The target is a lambda repressor-like predicted transcriptional regulator from Microbacterium.

Target sequence: MDHSLAKLTADKVAASILRAGRSKASVASAAGIPNSTFGRKIDGHVEFTLGELLRVARAVGVSPSEYVPAEFVEAKAA

Starting antibody Fv, numbered sequentially along each chain: VH: QVQLQQSGAELVRPGASVTLSCKASGYSLTDLLIHWVKQTPVHGLEWIGTILPGVSQTAYNQKFKGKAILTAGKSSSTAYMELRSLTSEDSAVYYCTGMVDDPTYWGQGTLVTVSA VL: DVVMTQTPLSLPVSLGDQASISCRSSQSLLDNNGNNYLHWYLQKPGQSPNLLIYKASNRASGVPDRFSGSGSGTDFTLKISRVEAEDLGVYFCSQNFGPQLTFGGGTKLEIK

Co-folded model of the target and the binder:
Amino acid sequence: MDHSLAKLTADKVAASILRAGRSKASVASAAGIPNSTFGRKIDGHVEFTLGELLRVARAVGVSPSEYVPAEFVEAKAA
Amino acid sequence: QVQLQQSGAELVRPGASVTLSCKASGYSLTDLLIHWVKQTPVHGLEWIGTILPGVSQTAYNQKFKGKAILTAGKSSSTAYMELRSLTSEDSAVYYCTGMVDDPTYWGQGTLVTVSA
Amino acid sequence: DVVMTQTPLSLPVSLGDQASISCRSSQSLLDNNGNNYLHWYLQKPGQSPNLLIYKASNRASGVPDRFSGSGSGTDFTLKISRVEAEDLGVYFCSQNFGPQLTFGGGTKLEIK
Repeated sequence: MDHSLAKLTADKVAASILRAGRSKASVASAAGIPNSTFGRKIDGHVEFTLGELLRVARAVGVSPSEYVPAEFVEAKAA
Repeated sequence: QVQLQQSGAELVRPGASVTLSCKASGYSLTDLLIHWVKQTPVHGLEWIGTILPGVSQTAYNQKFKGKAILTAGKSSSTAYMELRSLTSEDSAVYYCTGMVDDPTYWGQGTLVTVSA
Repeated sequence: DVVMTQTPLSLPVSLGDQASISCRSSQSLLDNNGNNYLHWYLQKPGQSPNLLIYKASNRASGVPDRFSGSGSGTDFTLKISRVEAEDLGVYFCSQNFGPQLTFGGGTKLEIK
């Protein structure tokens, strides 16, 4: 595993694509990411950039906060 | 153009298991979203489950959890559905259907007949 | 679950007639980008389903322009302007808004 965070993010992205009923290729296209590059990122071999995560989240219809570990989101009390 | 070629008809006994296949051509299997669908005269078209190949993500209709298991082989460019503990109620035509950007054509269907 | 209700269940026609088939969903199928995740299929006798209309109103490749789809949100219609013999079979709608895929009960288009 190249990066445990990269793989965790990739798994969250993959799950969101399935929940939206979309294909990997259609999301890559909507996010402006070349298909082969998206393949390596969704496998967890290469990290998504923040801009890529924002565009993917918009394409899928979810909050980009779904793509980060919960401790990053919950670290600030209310 | 996505072409989905399904495996041939199956005649099986109650209690057995069967694995149906759906071979994709015209696209990489990992670019597709693959659904499996059951068709009977009584219930019409019923969604069984969905697989996002390459990343091993699956979703199931609750009715078919434990009955159907979806997998995929990247090197074979083939999606698979195992049907377990077959009964006469599992006799049906089973389809795979896939999409990239828009819904694609369906596979030709696989008839499963469960007979004692 | 999203329930899809198709009417009529049987639609007898003469060749050359206009035909109209209704599909209603229990929830809106319209996303924030204006896409309706509602699709129409024709299943001819002895064949697998074939896509006619995707995202409510877009004809699939090779589908004649006598087929048209309309509607948004929860109410959708498929129209055939002049029925031909090759149009006979069972029509069904489906939705894939979100993870669950559901289907209408079908409409059999047949010669009266």

All structures and binding outcomes below came from computational prediction, and none was measured.

The first trial combined heavy-chain G54W with light-chain Y37L+F97L. Heavy-chain Gly54, in CDR-H2, only grazed the target's Asp43, and neither light-chain residue made steady contact. The modelled interface improved, and this design became the running best. Trp54 packed against target Lys24, Gly39 and Ile42 and hydrogen-bonded to the Gly39 backbone, while light-chain Leu37 and Leu97 made little or no contact. The ring probably filled space that glycine had left empty, although the three replacements were not tested separately.

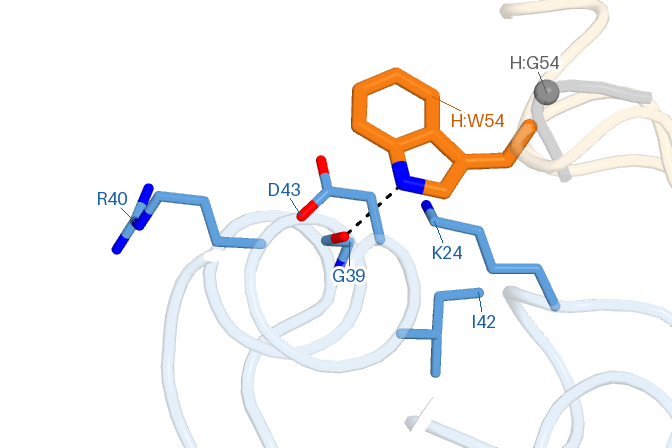
Heavy-chain G54W near target Lys24, Gly39, Ile42 and Asp43, with the old side chain gray, the new one orange and target residues blue. The close-ups each come from a single predicted structure, whose polar contacts are dashed; the text goes by what most predictions agree on, which may be fewer bonds.

Trial 2 paired heavy-chain V100L with light-chain N33F. Val100, in CDR-H3, hydrogen-bonded through its backbone to target Ser23, and Asn33, in CDR-L1, had no stable partner. The modelled interaction got stronger, so both replacements were carried forward. Leu100 kept the backbone bond, and Phe33 settled against target Val60 and Gly61. Covering this nonpolar patch with an aromatic ring was the likelier source of the gain.

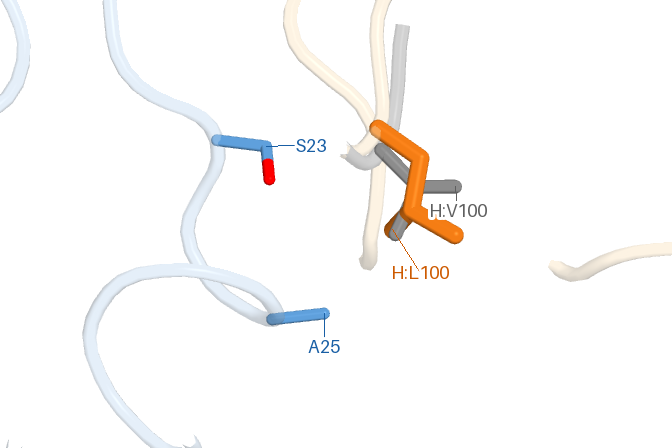
Heavy-chain V100L beside target Ser23 and Ala25.

Trial 3 made heavy-chain T50P+D101P and light-chain G98R. Thr50 rested on target Leu18, Asp101 brushed Ser26, and Gly98 lay just within reach of Arg19, Ala20 and Gly21. The modelled interface deteriorated sharply, with no reliable binding arrangement. The prolines may have distorted the heavy-chain backbone, or the new arginine may have been crowded and repelled by target Arg19.

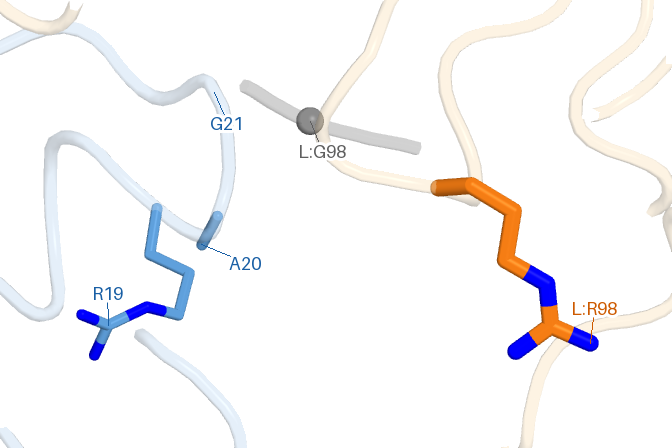
Light-chain G98R overlaid on the earlier pose, near target Arg19, Ala20 and Gly21.

In trial 4, heavy-chain Y27A+L52F replaced a tyrosine that skimmed target Ala25 and a leucine packed against the helix bearing Ala14 and Ile17. This was expected to hurt badly. Phe52 reached further, to target Leu18, Lys24 and Ile42, but Ala27 made no steady contact and heavy-chain Asp31 lost its backbone bond to Ala25. The larger ring, or the loss of tyrosine support, may have shifted CDR-H1. Extra packing did not guarantee a better fit.

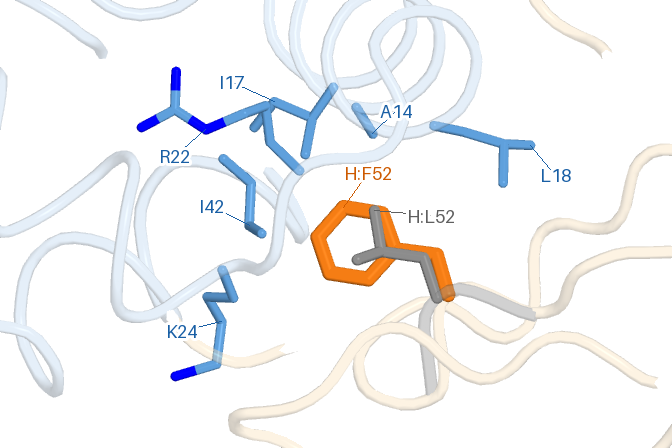
Heavy-chain L52F among target Ala14, Ile17, Leu18, Lys24 and Ile42.

Trial 5 tested heavy-chain D31R+L52F+Q57D. Asp31 formed a salt bridge with target Lys24, a hydrogen bond with Asn35, and both packing and a backbone bond with Ala25. Leu52 lay on Ala14 and Ile17, while Gln57 touched Ala14 and bonded to the Ala15 backbone. The modelled interaction got far weaker, and the antibody could not be placed with confidence. Reversing the charge opposite Lys24 was a plausible cause, though Phe52 had also featured in the previous setback.

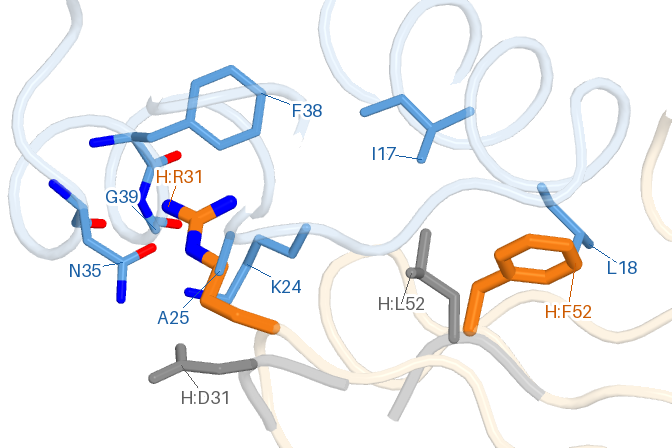
Heavy-chain D31R+L52F overlaid on the earlier pose, near target Ile17, Leu18, Lys24 and Asn35.

Trial 6 joined heavy-chain V55S+L100I to light-chain P99G. Val55 packed on target Ile42 and Asp43, Leu100 held the backbone bond to Ser23, and Pro99, in CDR-L3, leaned on Arg19. The modelled interface deteriorated. Ile100 preserved its bond and Gly99 formed a backbone bond with Arg19, but Ser55 merely grazed Ala14, and light-chain Phe33 slipped off Gly61. Lost packing and a more flexible light-chain loop may have outweighed the new bonding.

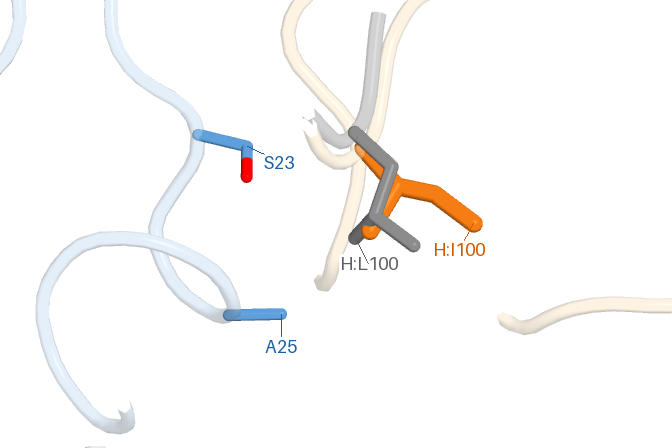
Heavy-chain L100I beside target Ser23 and Ala25.

Heavy-chain L100Q and light-chain P99L made up trial 7, again altering the partners of target Ser23 and Arg19, respectively. The pair was expected to hurt greatly, and no dependable pose emerged. Glutamine could in principle offer the same backbone bond, so the trouble may have lain in its polarity or in the loss of the proline's rigid ring.

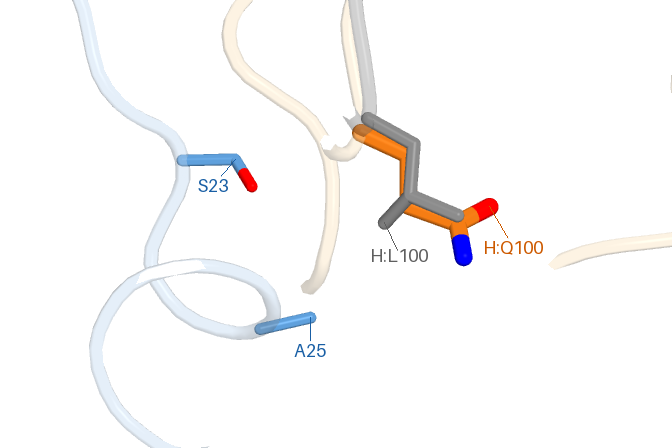
Heavy-chain L100Q with target Ser23 and Ala25.

Trial 8 introduced heavy-chain D31E+L100S and light-chain P99R. Asp31 engaged target Lys24, Ala25 and Asn35, Leu100 bonded to Ser23, and Pro99 sat against Arg19. The modelled interaction became much weaker, leaving the pose uncertain. Glutamate kept the negative charge but may have been too long, and the new arginine risked repulsion from target Arg19. Neither effect could be separated from the loss of leucine.

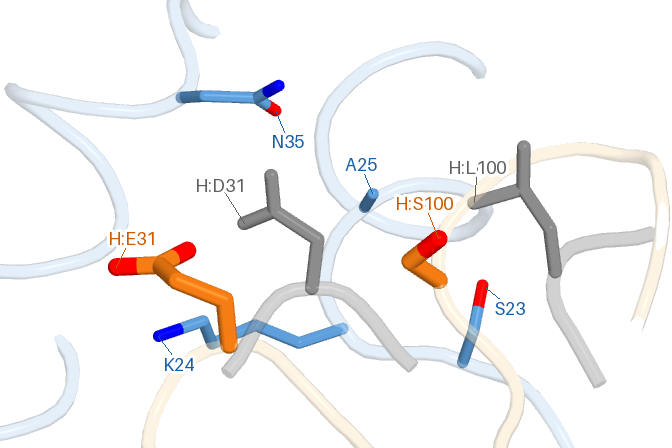
Heavy-chain D31E+L100S near target Ser23, Lys24, Ala25 and Asn35.

Trial 9 was heavy-chain L33T+W54Y+M99S. Leu33 covered the target loop from Gly21 to Ser23, Trp54 packed on Lys24 and Gly39 and bonded to the latter's backbone, and Met99 lightly touched Gly21 and Ser23. The modelled interface deteriorated. Tyr54 packed broadly but lacked the Gly39 bond, Thr33 bonded to the Arg22 backbone while covering less of the loop, and Ser99 only brushed Ser23. Those losses apparently outweighed even a new salt bridge from heavy-chain Asp101 to target Arg22.

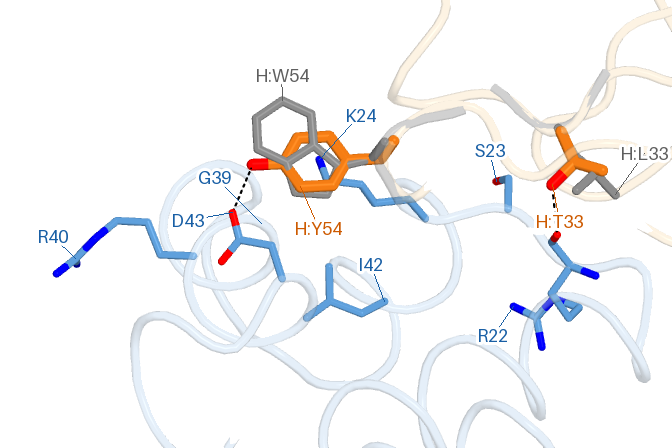
Heavy-chain W54Y+L33T near target Arg22, Ser23, Lys24, Gly39, Ile42 and Asp43.

In trial 10, heavy-chain D31K+W54G changed two residues that met target Lys24, the aspartate by a salt bridge and the tryptophan by packing. The modelled interaction got far weaker. The antibody adopted a different pose, with Lys31 against target Ser65, Val68 and Val73 and Gly54 making only glancing contacts. Reversing the charge and removing the ring together probably left too little to hold the original site.

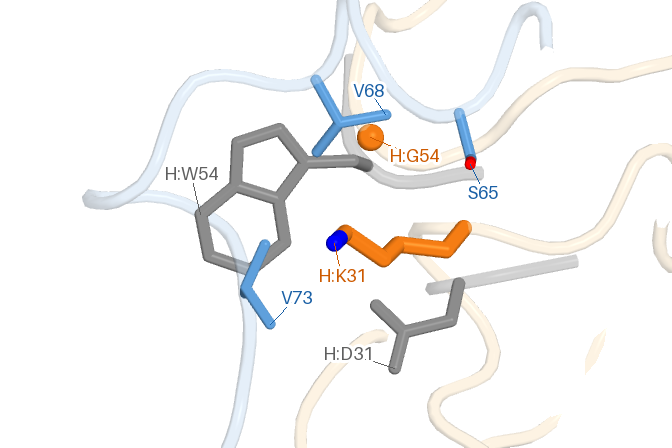
Heavy-chain D31K+W54G near target Ser65, Val68 and Val73, with the earlier binder overlaid.

Trial 11 combined heavy-chain L32P+L33I with light-chain F33P. Heavy-chain Leu32 grazed target Ser23, its neighbor Leu33 lay across Gly21 to Ser23, and light-chain Phe33 covered Val60 and Gly61. These replacements were expected to hurt severely, and no convincing complex was predicted. Proline restricts the backbone and removes its amide hydrogen, so both CDR1 loops may have been reshaped just as the aromatic contact was lost.

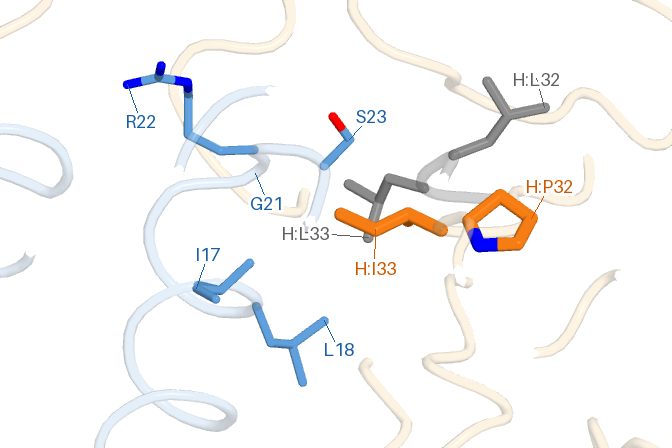
Heavy-chain L32P+L33I near target Gly21, Arg22 and Ser23.

Trial 12 brought together heavy-chain T50W and light-chain N32S+P99W. Thr50 packed on target Leu18, Asn32 hydrogen-bonded to the Gly61 backbone, and Pro99 rested on Arg19. The modelled interface deteriorated greatly. The pose changed, with both tryptophans against Arg19 and Ser32 scarcely reaching Gly61. There was probably too little room for two large rings beside this target helix.

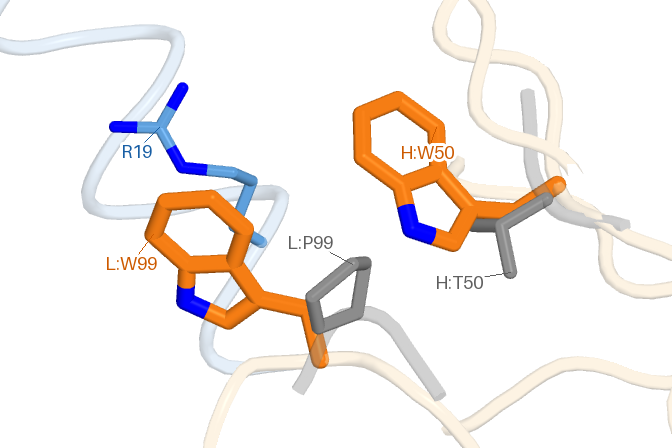
Light-chain P99W and heavy-chain T50W beside target Arg19, with the earlier binder overlaid.

Trial 13 made heavy-chain W54H+Q57I+M99Q. Trp54 engaged target Lys24 and Gly39, Gln57 touched Ala14 and bonded to the Ala15 backbone, and Met99 made only faint contact with Gly21 and Ser23. The combination was expected to help and became the running best. His54 kept the Gly39 bond, added one to Asp43, and packed on both along with Lys24 and Ile42. Ile57 lay on Ala14 and Leu18, and Gln99 bonded to the Gly21 backbone. Each seemed well matched to its surroundings, with polar groups finding partners and isoleucine meeting a nonpolar helix face, but their shares of the gain were unknown.

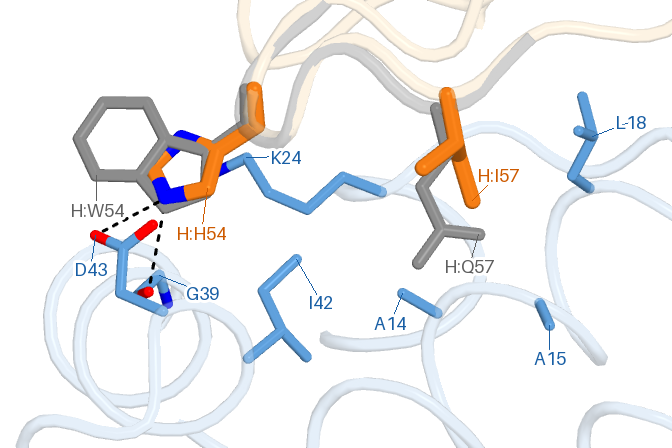
Heavy-chain W54H+Q57I near target Ala14, Leu18, Lys24, Gly39, Ile42 and Asp43.

Trial 14 paired heavy-chain V55I with light-chain P99S, replacing residues that packed on target Ile42 and Arg19, respectively. The modelled interaction got weaker. Ile55 lay against Ala14 instead of Ile42, and Ser99 traded packing for a backbone bond to Arg19. As with glycine earlier, that bond may have been a poor substitute for the proline ring.

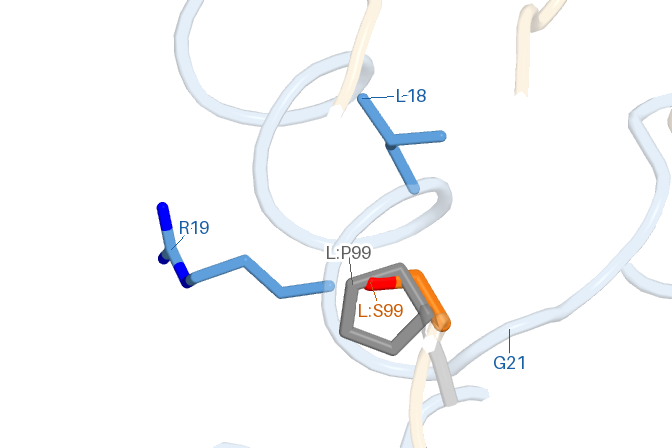
Light-chain P99S near target Leu18, Arg19 and Gly21.

Trial 15 tested heavy-chain H54G+Q99I+L100G. His54 bonded to target Gly39 and Asp43, Gln99 to Gly21, and Leu100 to Ser23. The modelled interface deteriorated drastically. All these bonds vanished, as did the backbone bond from heavy-chain Asp31 to target Ala25, and the new residues hardly reached the target. The lost Ser23 bond suggested that a side chain at heavy-chain position 100 helped hold the backbone in place.

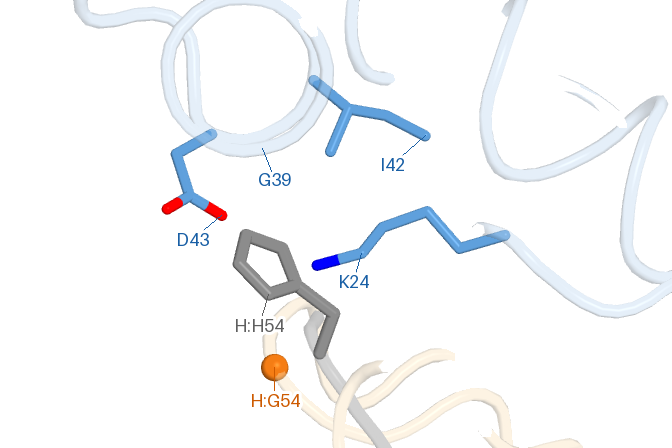
Heavy-chain H54G near target Lys24, Gly39, Ile42 and Asp43.

Trial 16 combined heavy-chain H54K+L100I with light-chain F33Y. His54 nestled among target Lys24, Gly39, Ile42 and Asp43, Leu100 bonded to Ser23, and Phe33 by then lay on Arg58, Ala59 and Val60. The set was expected to hurt heavily and gave no trustworthy pose. Ile100 had kept its bond in trial 6, so suspicion fell more on a flexible, positive lysine beside target Lys24, or on burial of the tyrosine hydroxyl.

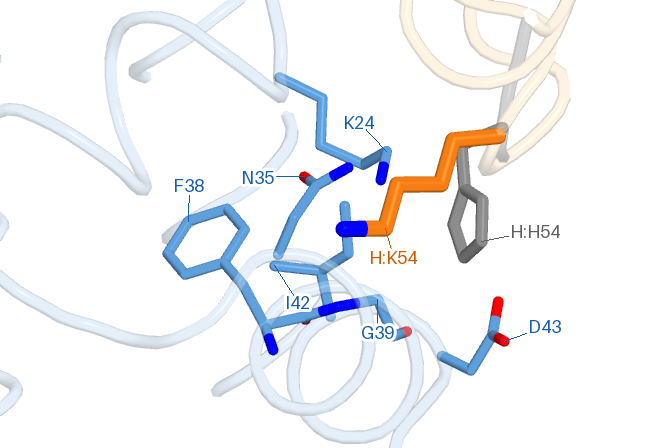
Heavy-chain H54K overlaid on the earlier pose, near target Lys24, Gly39, Ile42 and Asp43.

In trial 17, heavy-chain V55S+D101Y replaced a valine packed on target Ile42 and an aspartate that grazed Ser26. The modelled interaction stayed about the same, and the running best was retained. Ser55 only brushed Ala14 and Ile42, while Tyr101 packed on Ser26 and heavy-chain His54 gained a hydrogen bond to target Lys24. Gains and losses may have cancelled, or both positions may simply have been tolerant.

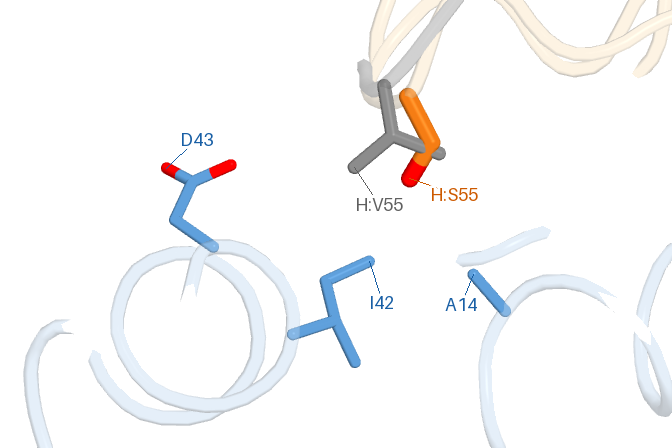
Heavy-chain V55S near target Ala14, Ile42 and Asp43.

Trial 18 made heavy-chain A59P and light-chain N96V+P99A. Ala59 packed on target Leu18, Asn96 had no lasting contact, and Pro99 lay on Arg19. The modelled interface deteriorated steeply. Heavy-chain Pro59 still met Leu18, light-chain Val96 skimmed Ala20 and Gly21, and light-chain Ala99 packed on Leu18 and Arg19 and bonded to the latter's backbone. Elsewhere, packing against target Ile17, Ile42 and Arg58 was reduced, though the contacts did not clearly explain so large a decline.

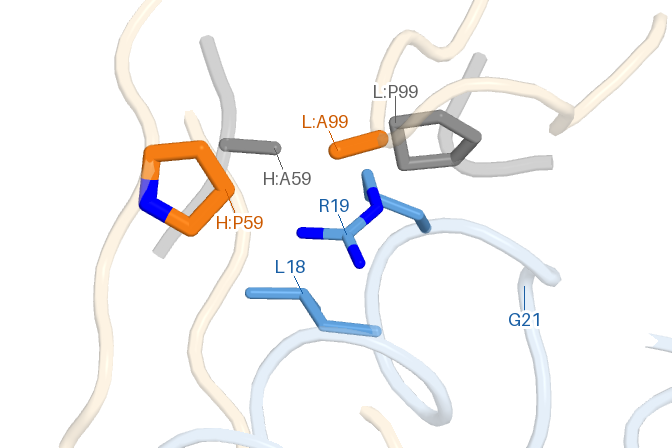
Light-chain P99A and heavy-chain A59P near target Leu18, Arg19 and Gly21.

The best design overall came from trial 13. It carried heavy-chain G54H+Q57I+M99Q+V100L and light-chain N33F+Y37L+F97L, and its confidently modelled interface was far better than that of the starting antibody.

Final sequences: VH: QVQLQQSGAELVRPGASVTLSCKASGYSLTDLLIHWVKQTPVHGLEWIGTILPHVSITAYNQKFKGKAILTAGKSSSTAYMELRSLTSEDSAVYYCTGQLDDPTYWGQGTLVTVSA VL: DVVMTQTPLSLPVSLGDQASISCRSSQSLLDNFGNNLLHWYLQKPGQSPNLLIYKASNRASGVPDRFSGSGSGTDFTLKISRVEAEDLGVYFCSQNLGPQLTFGGGTKLEIK

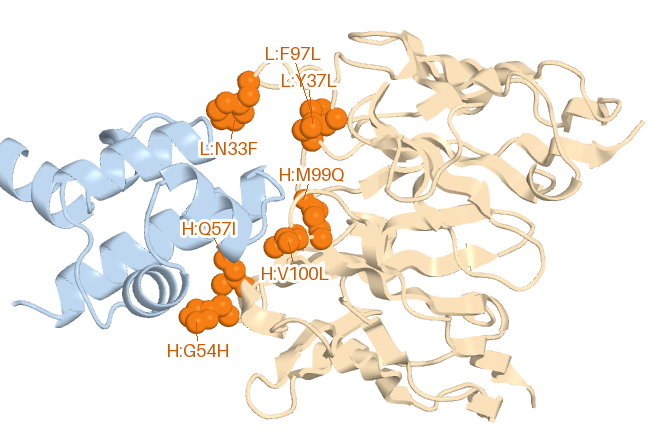
The final complex, with the target pale blue, the binder pale orange and side chains that differ from the start as orange spheres.

The predictions favored a binder that gripped the target around Lys24 with a short acidic residue at heavy-chain position 31 and, at position 54, a ring able to hydrogen-bond to the target's Gly39 backbone. Histidine there also bonded to Asp43. Target Ala14, Ile17 and Leu18 suited modest, largely nonpolar side chains, supplied by heavy-chain Thr50, Leu52, Ile57 and Ala59. Along the target's Gly21 to Ser23 loop, the preferred heavy-chain residues were Leu33 for packing, Gln99 for a polar contact and an aliphatic residue at 100 for the backbone bond. On the light chain, the models favored Phe33 against target Arg58 to Val60, Asn32 bonded to Gly61, and Pro99 against Arg19.

The predictions argued against positive charge facing target Lys24 or Arg19, bulky rings at heavy-chain positions 50 and 52, glycine at heavy-chain 54 or 100, and new prolines in or beside the binding loops. Every design that replaced heavy-chain Asp31 or light-chain Pro99 also fared worse. Because replacements always came in groups, these were recurring patterns and not isolated effects of single residues.